The target is small ribosomal subunit protein uS19.

Target sequence: MARSLKKGPFVDHHLQKKVDVQNKEGTKKPIKTWSRRSMITPDMVGHTFEVHNGRKHLTVFVTDNMVGHRLGEFSPTRTFKGHPIKK

Starting nanobody, numbered sequentially like the target: QVQLQESGGGLVQAGGSLRLSCAGSGRISNYFAAAWFRQAPGKEREFVSSINLDDGSTVYRDSVKGRFTIARDNAANAVYLQMNSLKPEDTAVYYCAAPSKSTLQIYWGQGTQVTVSS

Modelled complex:
Amino acid sequence: MARSLKKGPFVDHHLQKKVDVQNKEGTKKPIKTWSRRSMITPDMVGHTFEVHNGRKHLTVFVTDNMVGHRLGEFSPTRTFKGHPIKK
Amino acid sequence: QVQLQESGGGLVQAGGSLRLSCAGSGRISNYFAAAWFRQAPGKEREFVSSINLDDGSTVYRDSVKGRFTIARDNAANAVYLQMNSLKPEDTAVYYCAAPSKSTLQIYWGQGTQVTVSS
């Protein structure tokens, strides 16, 4: 019997390593990332990320009530060219 | 348009105190958290402190622990940063930021200048 294939949360391994290193060292330097899809995990609480939104990196700080959201949800993608963002 | 507005900045002598406040267009219960960042001339913007607006838990940059206190006031619908024992190196523009529960975007204020003279 195969168990149900429920997708687990995605976390970019390079991002996770940077978080793990900072947590072990007790440092809290901003972590630059392009991984908009990564889920915010408990390990990330108290860290600040610079998350790319397609044009630039936006600052995202994490508190524990944000766990379970993706980083990119807090770094909005600018409206693509020709998209009606005004009116 | 959601905007945050900082106030309480100014010029103060080293060793002095200031209290910054951050207010938005909605109730603070509409946000996951609030944070203060600061940026000195020629430097990158840096995290100062944050508060989880659901449970009140706080985080501080090491260099401000014991000197700065972030707090919320639900009645005033505001978040404060009490800054004690100020040093010249605390001189910066201070920004508040808050991630909205409804839009999931982080909104920023325009900043308030804090200048600490020696």

All structures here, and all verdicts on whether binding rises, falls or holds, are computed rather than measured.

## Round 1: L104V

Suppose I introduce L104V. What happens to binding?

Predicted binding decreases, so the starting design remains the parent. Leu104, in the binder's CDR3, rests against target Glu73 and Phe74, and valine keeps both partners. The contacts alone do not explain the loss, though the shorter side chain may fill the space less well.

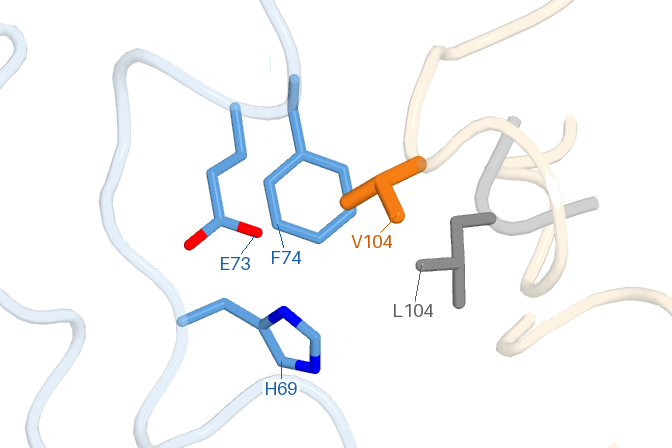
L104V beside target His69, Glu73 and Phe74, with the old side chain gray, the new one orange and target residues blue. Here and below, any dashes link polar atoms that lie close in one sampled model; a bond that most other predictions lack is treated as absent in the text.

## Round 2: S50G

Is S50G a help, a hindrance or neither for binding the target?

A large hindrance, by prediction, and it is dropped. Ser50 in CDR2 lies against target Phe61, while the glycine variant cannot be placed reliably. Removing the side chain may leave a gap and loosen the binder's backbone.

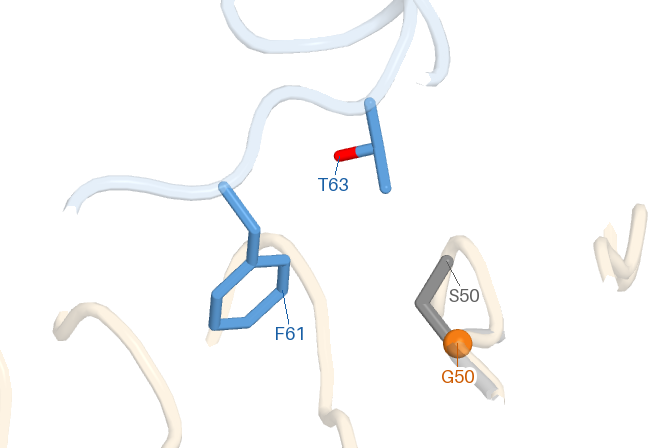
S50G laid onto the parent's pose, near target Phe61 and Thr63.

## Round 3: P99K/L104F

What does P99K/L104F do to the strength of the complex?

It greatly weakens the modelled complex, and the parent stands. In CDR3, Pro99 meets target Phe61, Met66 and Phe74, while Leu104 meets target Glu73 and Phe74. The variant has no dependable pose. Burying a charged lysine among nonpolar residues could be costly, but this round alone cannot separate the substitutions.

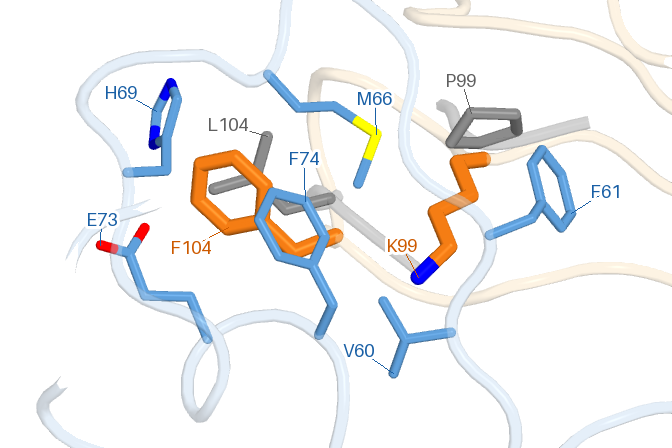
P99K/L104F with target Phe61, Met66, His69, Glu73 and Phe74.

## Round 4: L104F

If I introduce L104F alone, what happens to binding?

Predicted binding increases, and this design becomes the parent. Binder Phe104 keeps leucine's contacts with target Glu73 and Phe74 and also reaches His69, although binder Ile106 loses touch with target Phe61. The broader aromatic ring probably covers this patch better. The result also points to P99K as the trouble in round 3.

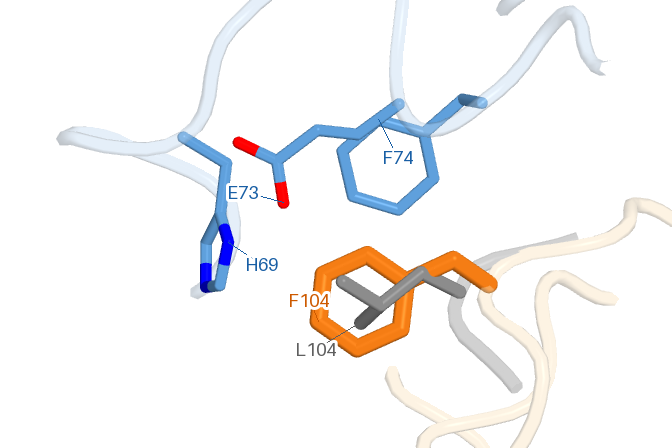
L104F with target His69, Glu73 and Phe74.

## Round 5: K101R

What is your verdict on K101R: help, hindrance or neither?

Neither, really, in the prediction, so it is not adopted. Lys101 in CDR3 has no consistent partner, and arginine only grazes target Asn65. A hydrogen bond from binder Asn52 to target Asp64 disappears without evident cost. Exchanging positive side chains at the rim seems to matter little.

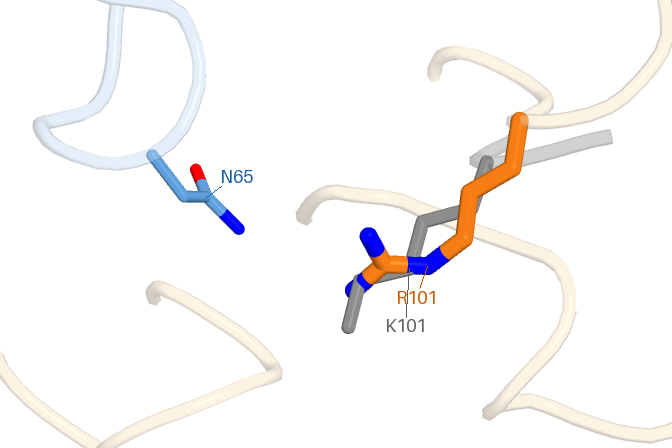
K101R with target Asn65.

## Round 6: S100L

How does S100L affect the strength of the complex?

Nothing notable happens to its computed strength, and the parent is unchanged. The pose shifts, but neither serine nor leucine at this CDR3 position makes lasting contact with the target. Extra hydrophobic surface presumably earns little with nothing to rest against.

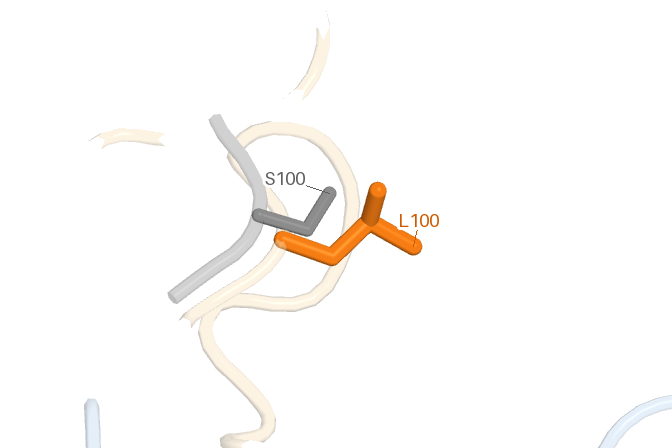
S100L, with no target residue near enough to be drawn.

## Round 7: F32K/P99I

Say I introduce F32K/P99I. What happens to binding?

Predicted binding falls sharply, and the pair is discarded. Phe32 in CDR1 lies against target Asn65, Met66 and Phe74, with a backbone hydrogen bond to Asn65, while binder Pro99 touches target Phe61 and Phe74. No trustworthy pose emerges for the variant. A charge beside nonpolar residues could be responsible, as could losing proline's hold on the loop's shape.

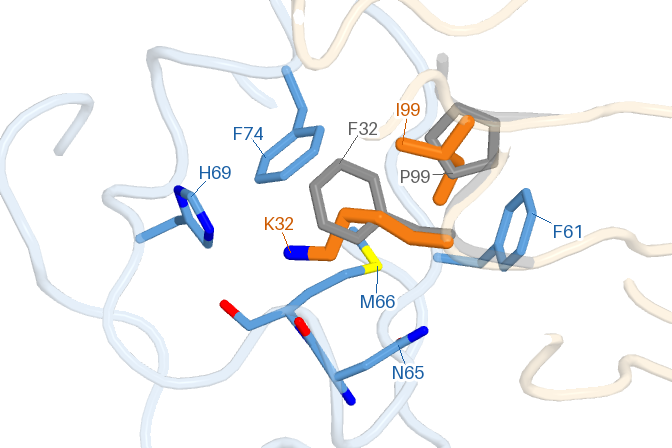
F32K/P99I laid onto the parent's pose, near target Phe61, Asn65, Met66 and Phe74.

## Round 8: A97Q/F104W

Would A97Q/F104W help binding, hinder it or do neither?

It is predicted to hinder binding severely and is not kept. In CDR3, Ala97 just brushes target Phe61, and Phe104 covers target His69, Glu73 and Phe74. The variant's placement is uncertain. Both replacements are larger, so crowding is plausible, but neither can be singled out.

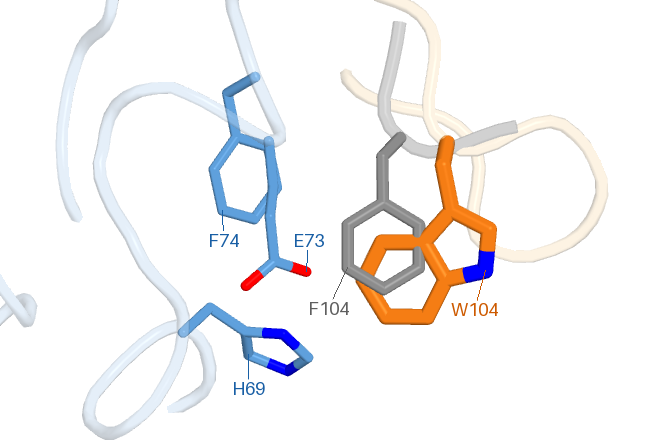
F104W laid onto the parent's pose, near target His69, Glu73 and Phe74.

## Round 9: A35G/P99Y

What does A35G/P99Y do to the strength of the complex?

It weakens the predicted complex greatly, so the parent stays. Ala35 in CDR1 and Pro99 in CDR3 both touch target Phe61, and the proline also meets target Phe74. The variant finds no convincing pose. Glycine removes a methyl group while tyrosine adds a bulky ring, and either could spoil a close fit.

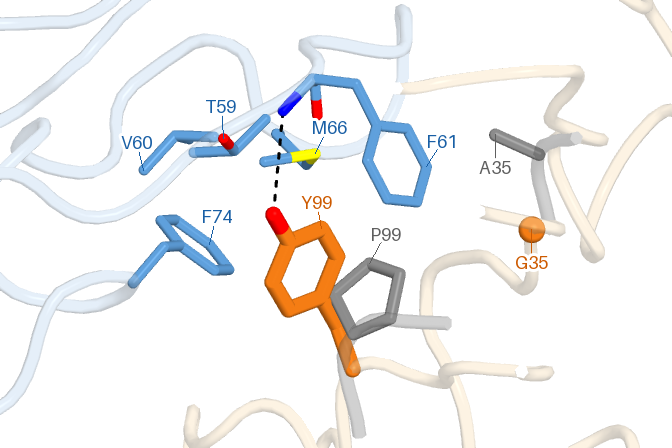
A35G/P99Y with target Thr59, Val60, Phe61, Met66 and Phe74.

## Round 10: F104A

What happens to binding if I introduce F104A?

Computed binding drops steeply, and Phe104 is retained. Of the ring's target partners, His69, Glu73 and Phe74, alanine keeps only Phe74. The pose shifts, and hydrogen bonds from binder Arg45 to target Thr59 and from binder Asn52 to target Asp64 are lost. The ring therefore seems to help hold the whole nanobody in position.

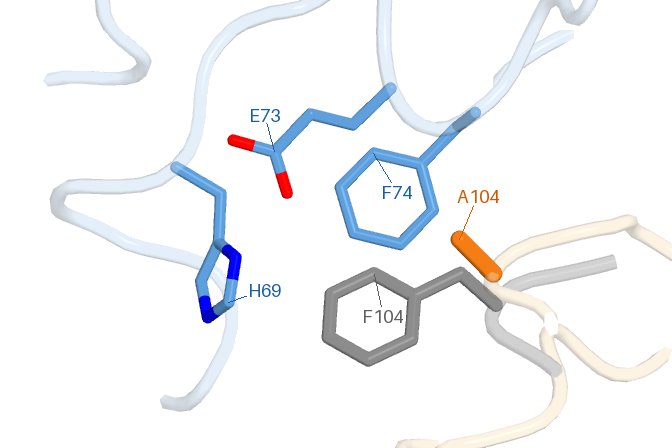
F104A with target His69, Glu73 and Phe74.

## Round 11: F32I/I106V

Is F32I/I106V a help, a hindrance or neither?

A major hindrance to predicted binding, and it is set aside. Binder Phe32 contacts target Asn65, Met66 and Phe74, and Ile106 in CDR3 leans on target Val60. Although both positions stay hydrophobic, the variant cannot be positioned with confidence. Branching next to the backbone at 32 or shorter reach at 106 might be to blame.

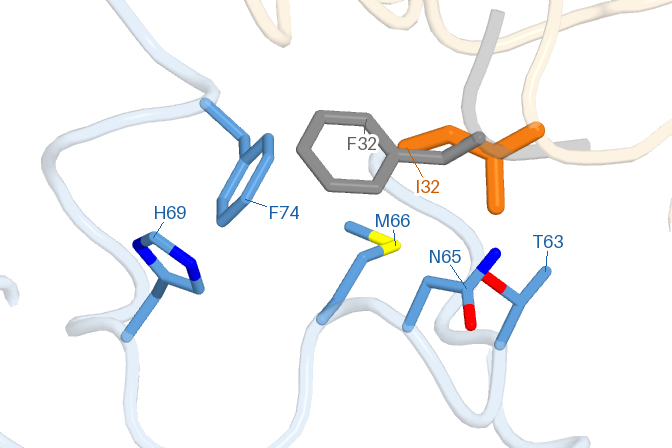
F32I with target Thr63, Asn65, Met66, His69 and Phe74.

## Round 12: S50R

How does S50R affect the strength of the complex?

The modelled complex is much weaker, so binder Ser50 stays. Serine fits against target Phe61, whereas arginine yields no reliable pose and is probably too long and too charged for the space. Since glycine also fared badly, this position appears to need a side chain, but a small one.

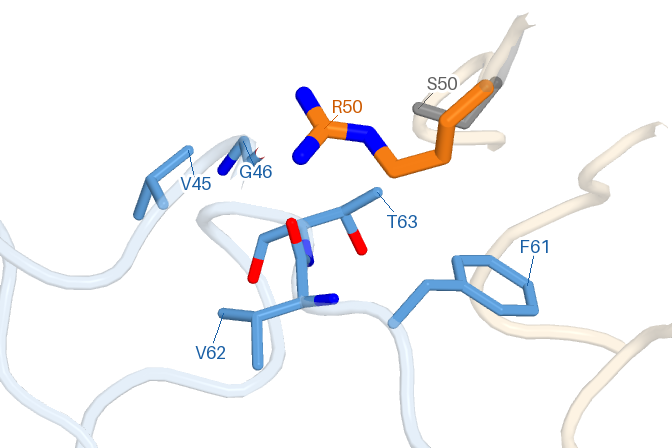
S50R laid onto the parent's pose, near target Val45, Gly46, Phe61, Val62 and Thr63.

## Round 13: A33Y/Q105Y

Suppose I introduce A33Y/Q105Y. What happens to binding?

Predicted binding decreases greatly, and the pair is rejected. Ala33 in CDR1 sits against target Thr63, while Gln105 in CDR3 skims target Pro76 and Arg78. The variant takes a different pose, with its Tyr33 on target Thr41 and Pro42 and its Tyr105 on target Lys7 and Gly8. One or both rings may not fit the original arrangement.

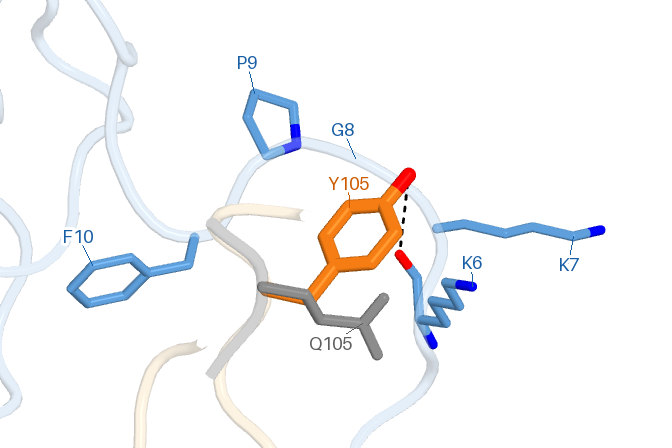
Q105Y with the old binder laid onto the new pose, near target Lys6, Lys7, Gly8, Pro9 and Phe10.

## Round 14: N52H

Could you give me your verdict on N52H: help, hindrance or neither?

A large predicted hindrance, and the parent is kept. Asn52 in CDR2 hydrogen-bonds to target Asp64 and Asn65 and nestles against the latter. With histidine, the pose is unresolved. Histidine can form hydrogen bonds too, but its larger ring probably cannot reproduce the amide's geometry.

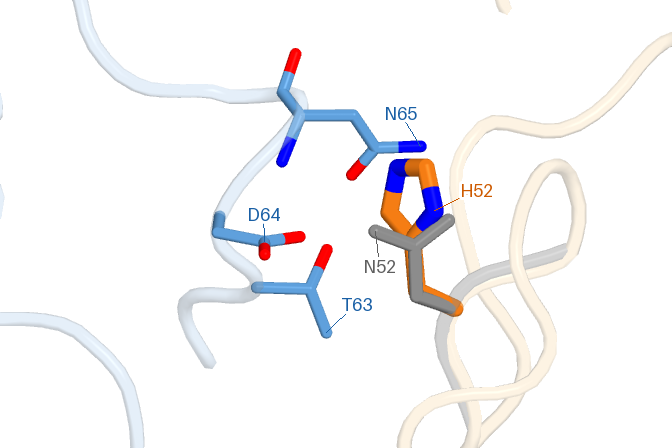
N52H laid onto the parent's pose, near target Thr63, Asp64 and Asn65.

## Round 15: F104K/I106T

What does F104K/I106T do to the strength of the complex?

It weakens the computed complex and is not carried forward. Binder Lys104 still touches target Glu73 and Phe74 and forms a salt bridge with Glu73, but loses His69. Binder Thr106 trades contact with target Val60 for a hydrogen bond to the backbone of target Phe61.

As the pose shifts, binder Glu44 and Pro99 pick up target Lys29 and Met66, respectively. However, the binder's framework loses Phe37's contacts with target Thr48 and Thr59, along with Arg45's hydrogen bond to Thr59. The new interactions apparently do not repay these losses.

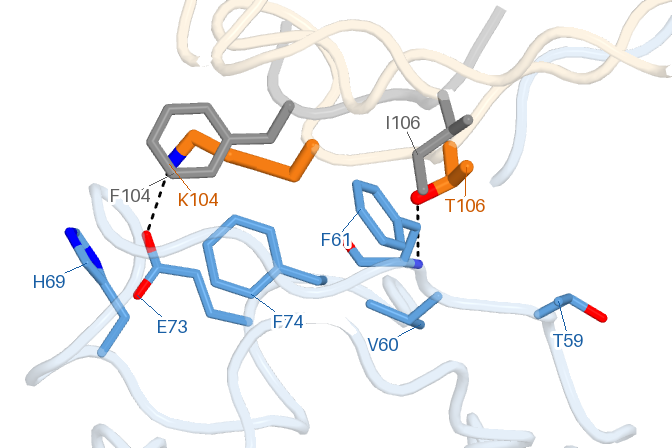
F104K/I106T with target Thr59, Val60, Phe61, His69, Glu73 and Phe74.

## Round 16: S57E/P99G

If I introduce S57E/P99G, what happens to binding?

It is predicted to fall a long way, so the parent stands. Ser57 in CDR2 lightly touches target Asp64, and binder Pro99 rests on target Phe61 and Phe74. The variant has no credible pose. Glutamate may repel the aspartate, or glycine may cost CDR3 both packing and rigidity, and these effects cannot be separated here.

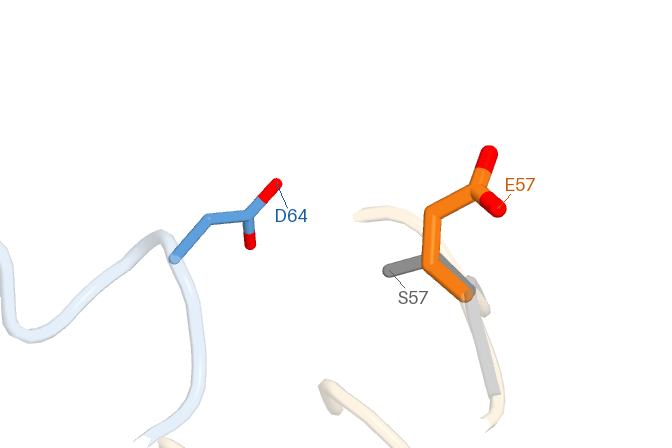
S57E laid onto the parent's pose, near target Asp64.

## Round 17: F32L/S100L

Would F32L/S100L be a help, a hindrance or neither?

A help to predicted binding, and this design becomes the parent. Binder Leu32 keeps the backbone hydrogen bond to target Asn65 and the contact with Phe74, but gives up phenylalanine's packing against Asn65 and Met66. Binder Leu100, like serine before it, has no steady partner.

S100L alone was neutral in round 6, which suggests that F32L supplies the gain, at least alongside Leu100. The contacts do not explain why, though leucine may fit with less strain.

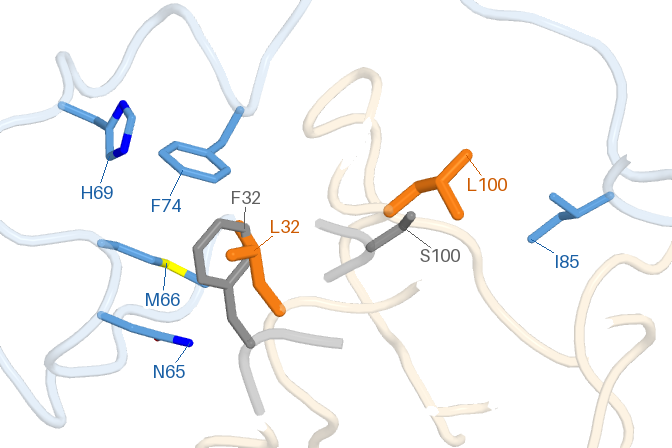
F32L/S100L with target Asn65, Met66, His69, Phe74 and Ile85.

## Round 18: L32F/F104Y

How does L32F/F104Y affect the strength of the complex?

It weakens the modelled complex, and the parent is retained. Binder Phe32 regains its packing against target Asn65 and Met66, while binder Tyr104 keeps target His69, Glu73 and Phe74 and adds a hydrogen bond to His69. Extra contacts thus need not mean a better design. Undoing F32L could account for the loss, so tyrosine's own effect is uncertain.

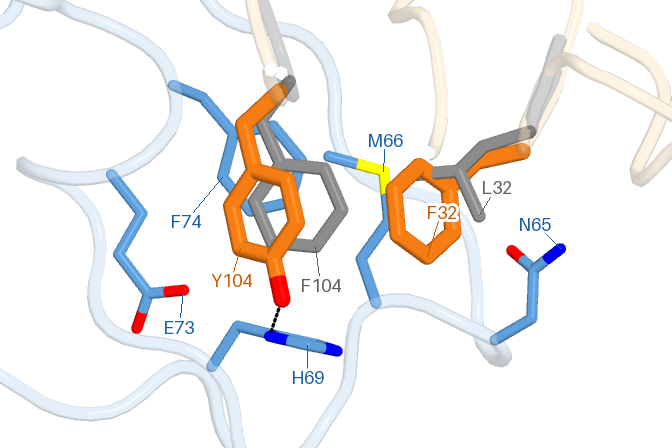
L32F/F104Y with target Asn65, Met66, His69, Glu73 and Phe74.

## The resulting design

The best design overall comes from round 17. It carries F32L/S100L/L104F, has a confidently modelled interface and is predicted to bind better than the starting nanobody.

Final sequence: QVQLQESGGGLVQAGGSLRLSCAGSGRISNYLAAAWFRQAPGKEREFVSSINLDDGSTVYRDSVKGRFTIARDNAANAVYLQMNSLKPEDTAVYYCAAPLKSTFQIYWGQGTQVTVSS

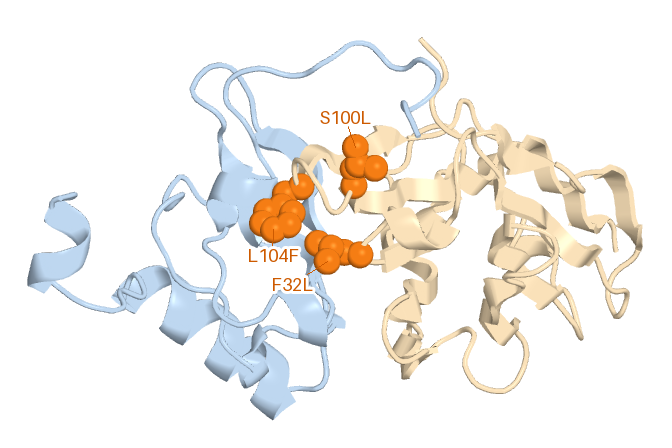
The whole final complex, with the target pale blue, the binder pale orange and the side chains changed by F32L/S100L/L104F as orange spheres.

## What does this target want from a binder?

The predictions favor close, largely nonpolar packing around target Phe61 and Phe74. At binder position 104, phenylalanine spans target His69, Glu73 and Phe74 and does better than leucine, valine or alanine. At binder position 32, leucine is preferred to phenylalanine, at least with Leu100 present. Target Phe61 is surrounded by the binder's compact Ala33, Ala35, Ser50 and Pro99, together with framework Phe37. Every variant replacing Pro99 fared much worse, though each also carried another substitution.

Polar contacts border this core. Binder Asn52 offers a small amide to target Asp64 and Asn65, while binder Asp54, Arg45 and Gln105 hydrogen-bond to target Asn65, Thr59 and the Phe80 backbone, respectively. Binder positions 100 and 101 tolerate the substitutions tried.

The predictions argue against shrinking residue 104, putting glycine or arginine at 50, histidine at 52 or lysine at 99. Less certainly, they discourage adding bulk at the small interface positions, or gaining a salt bridge at the expense of established packing.